# A nanobody interface on an HMA domain-containing protein

The target was a protein containing an HMA (heavy-metal-associated) domain. The site lay across its beta strands and neighbouring loops, including a proline-rich stretch, and the binder was a 113-residue nanobody.

Target sequence: MTQLEVLYRYEQHPTEAAMLALGNAREVYGVRRIHIDKEWKTILVEYDATRLNKQVVSQLLRRAGVDLVEEMPLIPPQPPAETPATSAAPAAPAK

Starting nanobody: DVQLVESGGGLVQPGGSLRLSCAASESILNIPFLAWYRQGPGEQRELVAVISLFRRTNYADSVKGRFTISRDNAKNMVYLLMSNLRPEDTAVYYCNRYYGEPWGQGTQVTVSS

The two are predicted to dock like this:
């Protein structure tokens, strides 16, 4: 059994009806766990990749009423060559 | 709004082990991703390990099999157990949430023979 995760950002917080519909989506073969982070407006889904793919997961979330706007990477992108701890003095101001 | 403070770094010989700790100011029970990053001298900061709320883990290829990320939700702690350390693991290590939270001071790990 291959479990994968996908992370989406949404715009409007899911309604109570959408939350109930997401509960029903968990009964669909292959959707295991769903977590909503209201601070960052994200929804994290764990699913069985032998049964579903992330396109199907996004369709299930939209049918439930989740206002998806984009897929977020699971691995944060690397910062550019500068470090946040040294941002007060960028080493190379534009020449 | 959560603050993450790194500790546990130090000087270690090649082949040695260290456990880094990251203490959170608030509960981490609802934080979907927690990660360790590192920045070596003159290098870009790179992801080392990430752990999801569902405890799935991902590692940089350079540390797979040697490093283990874990989270202790009861203590609001994230750990990085580093084994079989190499000189190229020398860096400042940072703990952070996935979404660009302000970086802390980090904790220095130096692997030197």
């Amino acid at each position: 059994m291959t479990q994968l995760e996908v992370l989406y950002r949404y715009e409007q917080h899911p309604t109570e009806a959408a939350m109930l519909a997401l509960g029903n989506a968990r009964e669909v073969y292959g959707v295991r766990r769903i977590h909503i982070d209201k601070e960052w407006k994200t929804i994290l889904v764990e699913y069985d990749a032998t049964r579903l793919n992330k396109q199907v997961v996004s369709q299930l979330l939209r049918r439930a009423g989740v206002d998806l706007v984009e897929e977020m990477p699971l691995i944060p992108p690397q910062p550019p060559a500068e470090t946040p701890a040294t941002s007060a003095a960028p080493a190379a101001p534009a020449k | 709004d959560v603050q993450l403070v790194e500790s546990g770094g130090g000087l270690v010989q090649p082949g040695g082990s260290l456990r880094l700790s990251c203490a959170a100011s608030e509960s981490i029970l609802n934080i979907p991703f927690l990660a360790w990053y590192r920045q070596g001298p003159g290098e870009q900061r790179e992801l080392v390990a990430v752990i999801s709320l569902f405890r799935r883990t991902n590692y940089a290829d350079s540390v797979k099999g040697r490093f283990t990320i874990s989270r202790d939700n009861a203590k609001n702690m994230v750990y990085l157990l580093m084994s079989n350390l190499r000189p190229e693991d020398t860096a400042v290590y940072y703990c952070n949430r996935y979404y660009g939270e302000p970086w802390g001071q980090g904790t220095q790990v130096t692997v030197s023979s």

Binding was never measured, and every structure and outcome here came from prediction. Residues are numbered sequentially along each chain, without an antibody numbering scheme. Each variant was compared with the template, the best design up to that point, and all replacements were in the binder.

## The CDR loops on the target's strands

The first variant, Arg56Gln in CDR2 with Tyr99Ser in CDR3, was a poorer predicted binder. Arg56 had hydrogen-bonded to the backbone of target Gln3 and lain against Glu5, while Tyr99 had covered target Trp40 and Met72. The variant could not be placed reliably, so the cost of losing the charge could not be separated from that of losing the ring.

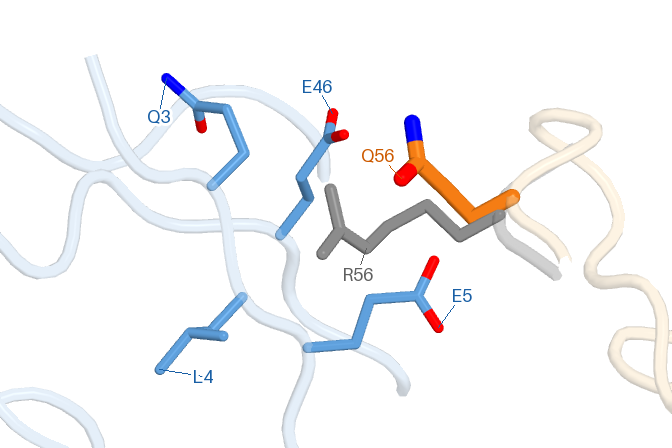
Arg56Gln, overlaid on the template's pose near target Gln3, Glu5 and Glu46, with the old side chain gray, the new one orange and target residues blue. Here and below, any dashes link polar atoms that lie close in one sampled model; some don't hold up in repeat predictions, and the text doesn't count them.

Computed binding went down with Asn30Gly in CDR1 and Phe54Leu in CDR2. Asn30 had only grazed the target, whereas Phe54 had rested on target Arg33, Ile34, His35, Leu44 and Glu46. Losing that broad ring seemed the likelier cause, although the variant's position was too uncertain to tell.

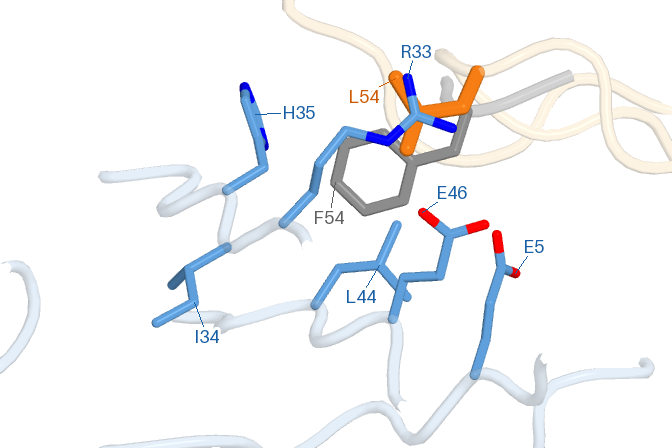
Phe54Leu, overlaid on the template's pose beside target Arg33, Ile34, His35, Leu44 and Glu46.

Leu53Ile in CDR2 with Tyr99Phe was expected to enhance affinity. Isoleucine kept the contact with target His35, and Phe99, lacking the hydroxyl, added target Thr42 to Trp40 and Met72. Either replacement could have improved the fit, and both entered the template.

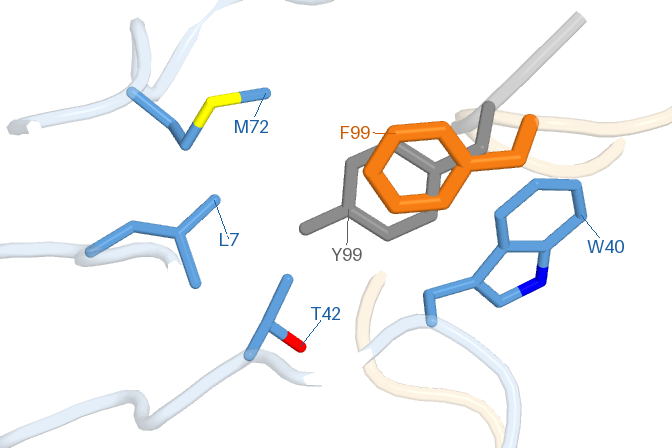
Tyr99Phe among target Leu7, Trp40, Thr42 and Met72.

## CDR3 and the surface around target Met72

Tyr98Leu with Phe99Leu gave a much poorer predicted binder. Tyr98 had lain against target Leu7, Pro73, Pro76 and Pro77 and hydrogen-bonded to the Pro73 backbone. With both CDR3 rings gone, no dependable pose emerged. Leucine offers neither a flat face nor a side-chain hydrogen bond, which may explain the loss.

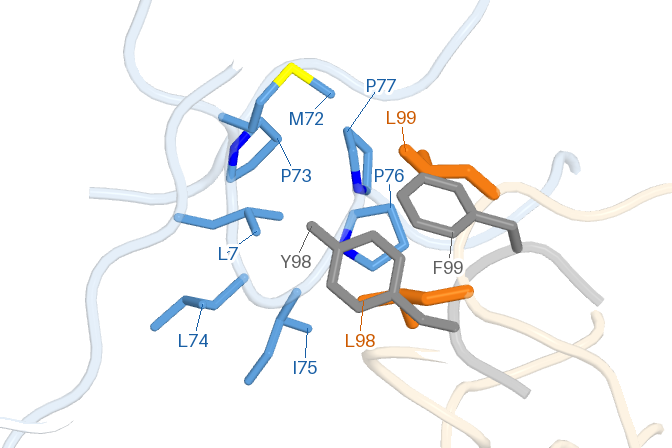
Tyr98Leu and Phe99Leu with target Leu7 and the stretch from Met72 to Pro77.

Computed binding rose sharply with Phe33Val in CDR1 and Phe99Arg. Of the target residues Phe33 had touched, Leu7, Leu44 and Leu74, valine kept only Leu74. Arg99 left target Trp40 and Thr42, stayed against Met72 and formed a salt bridge with Glu70.

The whole binder shifted, giving up some framework contacts along the proline-rich stretch and gaining others, while its Arg97 paired with target Asp37. A smaller residue at 33 may have allowed this better charge matching, but neither replacement was tested alone. This variant became the template.

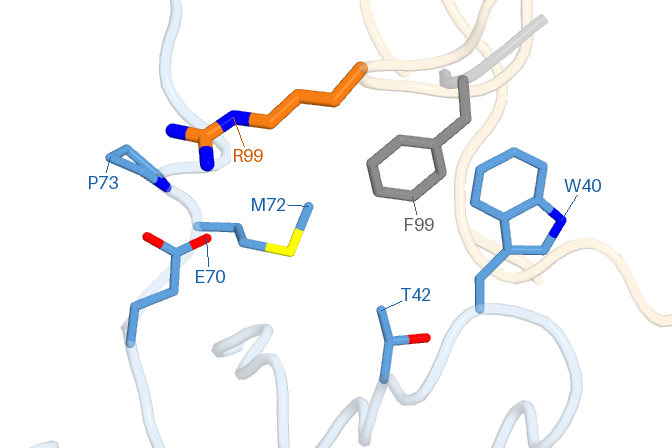
Phe99Arg with target Trp40, Thr42, Glu70 and Met72.

The variant carrying Phe54Pro and Tyr98Leu was far inferior by the score. It removed one ring from the target's strands and another from target Leu7 and Met72 to Leu74, and no trustworthy complex was obtained. Proline could also have distorted CDR2.

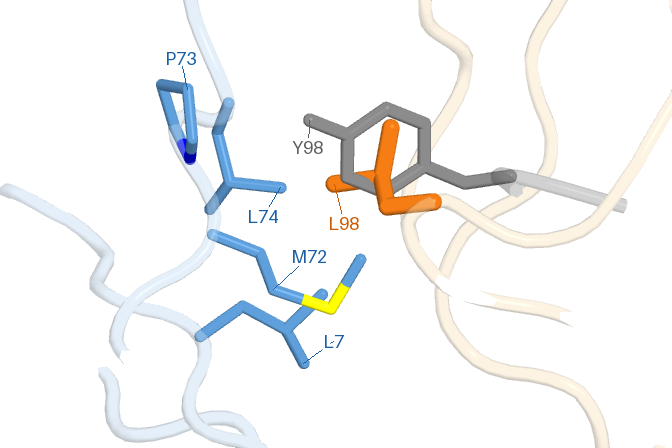
Tyr98Leu beside target Leu7, Met72, Pro73 and Leu74.

Asn30Gln with Arg99Val was expected to reduce affinity. Gln30 gained hydrogen bonds to target His35, and binder Arg97 gained a salt bridge with target Glu39. Val99, however, traded target Glu70 and Met72 for Trp40 and Thr42. The new contacts apparently did not make up for the arginine.

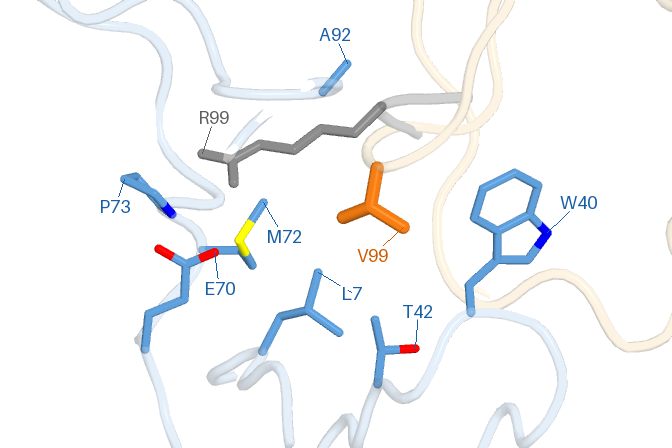
Arg99Val with target Trp40, Thr42, Glu70 and Met72.

## The strand and loop from target Arg33 to Trp40

Phe54Tyr with Arg97Leu produced a large fall in computed binding. Tyr54 no longer touched target Glu5, Ile34 or His35. Leu97 could not form the salt bridge with target Asp37 and scarcely reached Trp40. The pose moved, and Arg99 lost target Glu70 and Met72, so the effect extended beyond the replaced residues.

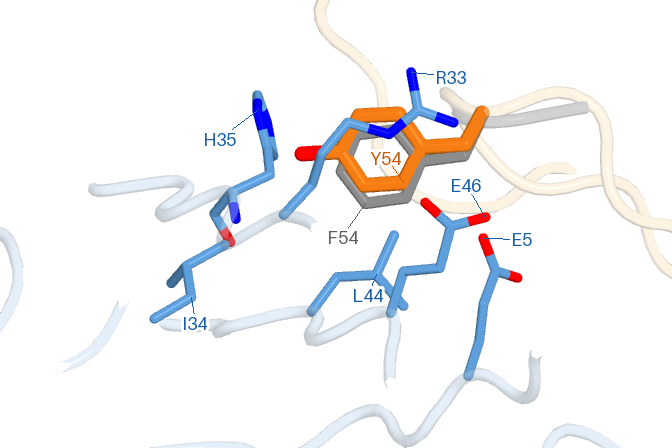
Phe54Tyr near target Arg33, Ile34, His35, Leu44 and Glu46.

Two CDR1 replacements, Asn30His and Pro32Asn, made a better predicted binder. His30 hydrogen-bonded to target Glu39. Pro32 had simply rested on target Asp37, but Asn32 settled against Leu7 and Leu44 and hydrogen-bonded to both the backbones and side chains of His35 and Thr42. An amide can donate and accept hydrogen bonds, which probably suited this partly polar surface. Although Arg97 lost its salt bridge with target Asp37, both replacements joined the template.

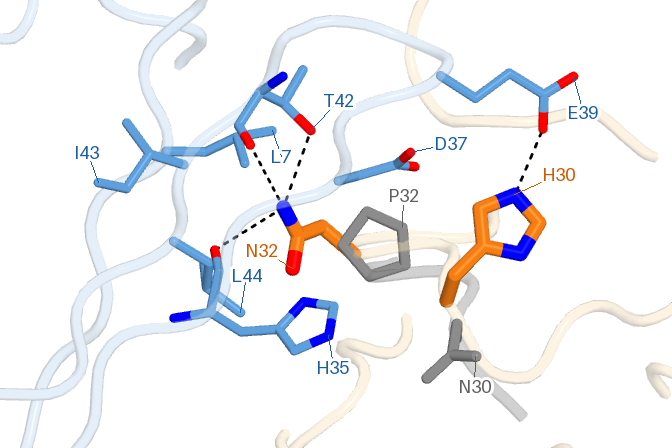
Pro32Asn and Asn30His with target Leu7, His35, Glu39, Thr42 and Leu44.

## CDR2 and the acidic residues of the site

Ile53Leu with Arg56Thr was inferior by the score. Leu53 still touched target His35. Thr56 hydrogen-bonded to target Glu5 but lost the arginine's bond to the Gln3 backbone and its salt bridge with Glu46. A short, neutral side chain seemed less suited to this acidic patch.

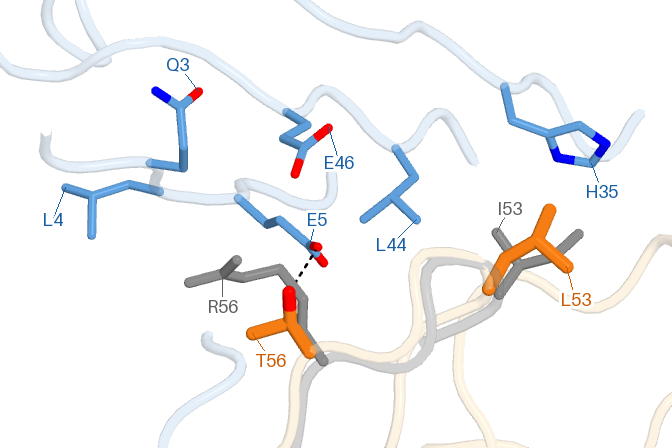
Arg56Thr and Ile53Leu with target Gln3, Glu5, His35 and Glu46.

Pairing Ile53Leu with Arg99Tyr also gave a weaker expected binder. Tyr99 kept target Met72 but could not form the salt bridge with Glu70. That loss was a plausible cause, although the leucine shared with the previous variant may have contributed despite its unchanged contact.

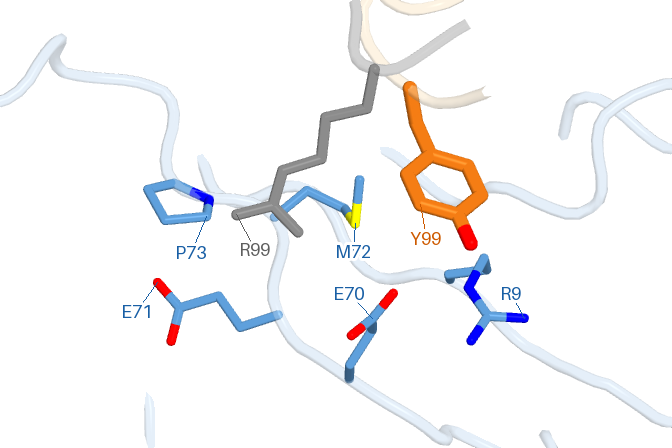
Arg99Tyr near target Glu70, Met72 and Pro73.

## The surface around target Leu7 and Trp40

Asn32Gly with Tyr98Trp was expected to reduce affinity greatly. Glycine lost all the hydrogen bonds of Asn32. Trp98 stayed on target Met72 and Pro73 but lost Leu7, Leu74 and the backbone hydrogen bond, so a larger ring did not mean broader contact.

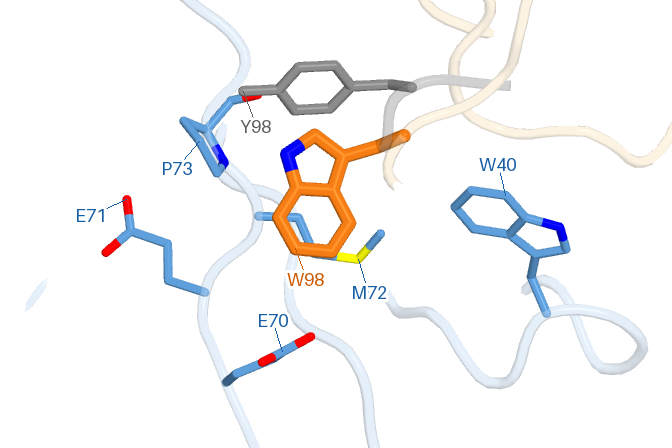
Tyr98Trp near target Met72 and Pro73, with the old binder overlaid on the new pose.

Computed binding dropped steeply for Ile53Thr with Arg99Thr. Thr53 still met target His35, though with a smaller, more polar side chain. Thr99, much like valine earlier, touched target Trp40 in place of Glu70 and Met72, suggesting that it lacked the necessary reach and charge.

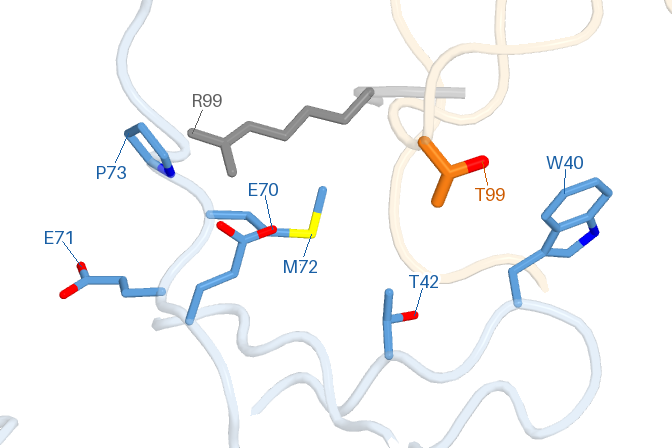
Arg99Thr with target Trp40, Glu70 and Met72.

Arg97Tyr with Tyr98His yielded a poorer predicted binder. Tyr97 remained on target Trp40. His98 preserved the hydrogen bond to the target's Pro73 backbone but lost the surrounding packing, and Arg99 left target Glu70 and Met72. The hydrogen bond alone appeared insufficient.

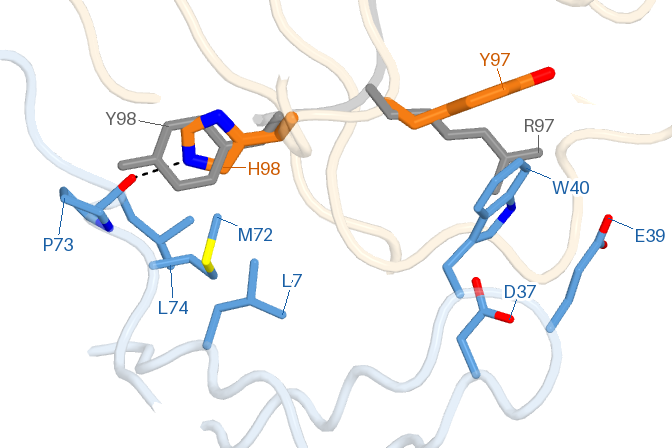
Tyr98His and Arg97Tyr with target Leu7, Trp40, Met72, Pro73 and Leu74.

## CDR1 at the target's His35 strand

Restoring two starting residues, Asn32Pro and Val33Phe, made the design far inferior by the score, and its pose could not be established. Proline could not supply the hydrogen bonds of Asn32, and phenylalanine may have crowded the spot where valine had met target Leu7 and Leu74.

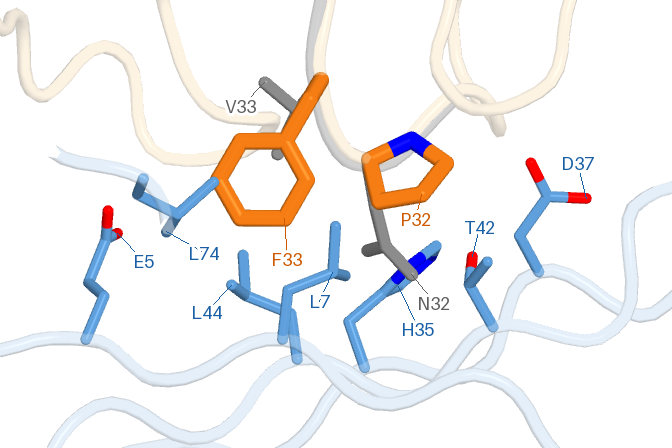
Asn32Pro and Val33Phe, overlaid on the template's pose near target Leu7, His35, Thr42, Leu44 and Leu74.

His30Asn with Glu101Gly in CDR3 left computed binding about the same, and the template was retained. The hydrogen bond to target Glu39 disappeared, while position 101 had little contact in either form. Unless the two effects cancelled, Asn32 had probably supplied most of the earlier gain from Asn30His and Pro32Asn.

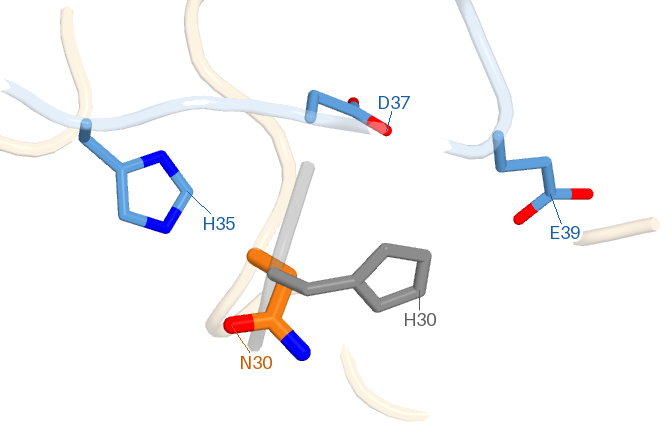
His30Asn near target His35, Asp37 and Glu39.

## What the target favored

The best design carried Asn30His, Pro32Asn, Phe33Val, Leu53Ile and Tyr99Arg. It was a far better predicted binder than the start, with a confidently modelled interface.

Final nanobody: DVQLVESGGGLVQPGGSLRLSCAASESILHINVLAWYRQGPGEQRELVAVISIFRRTNYADSVKGRFTISRDNAKNMVYLLMSNLRPEDTAVYYCNRYRGEPWGQGTQVTVSS

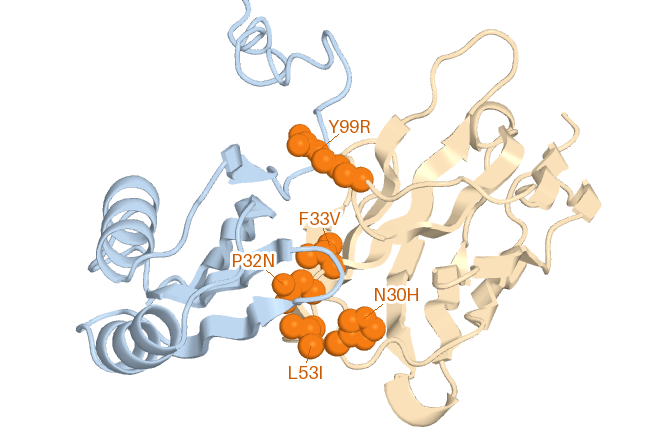
The final complex, with the target pale blue, the binder pale orange and side chains that differ from the start as orange spheres.

The predictions favored two aromatic anchors on the binder: Phe54 on the target's strands around His35 and Leu44, and Tyr98 against target Leu7 and Pro73. They also favored long, positive side chains at 56 and 99, facing target Glu46 and Glu70. In CDR1, the preferred pair was a hydrogen-bonding asparagine at 32, between target His35 and Thr42, and a small hydrophobic valine at 33. Isoleucine at 53 and arginine at 97 had weaker support, and positions 30 and 101 appeared more tolerant.

Because replacements came in pairs, each of these preferences remained an inference. On that evidence, the predictions argued against exchanging either anchor, even for another ring, against removing the charge at 56 or 99, and against putting glycine or proline at 32.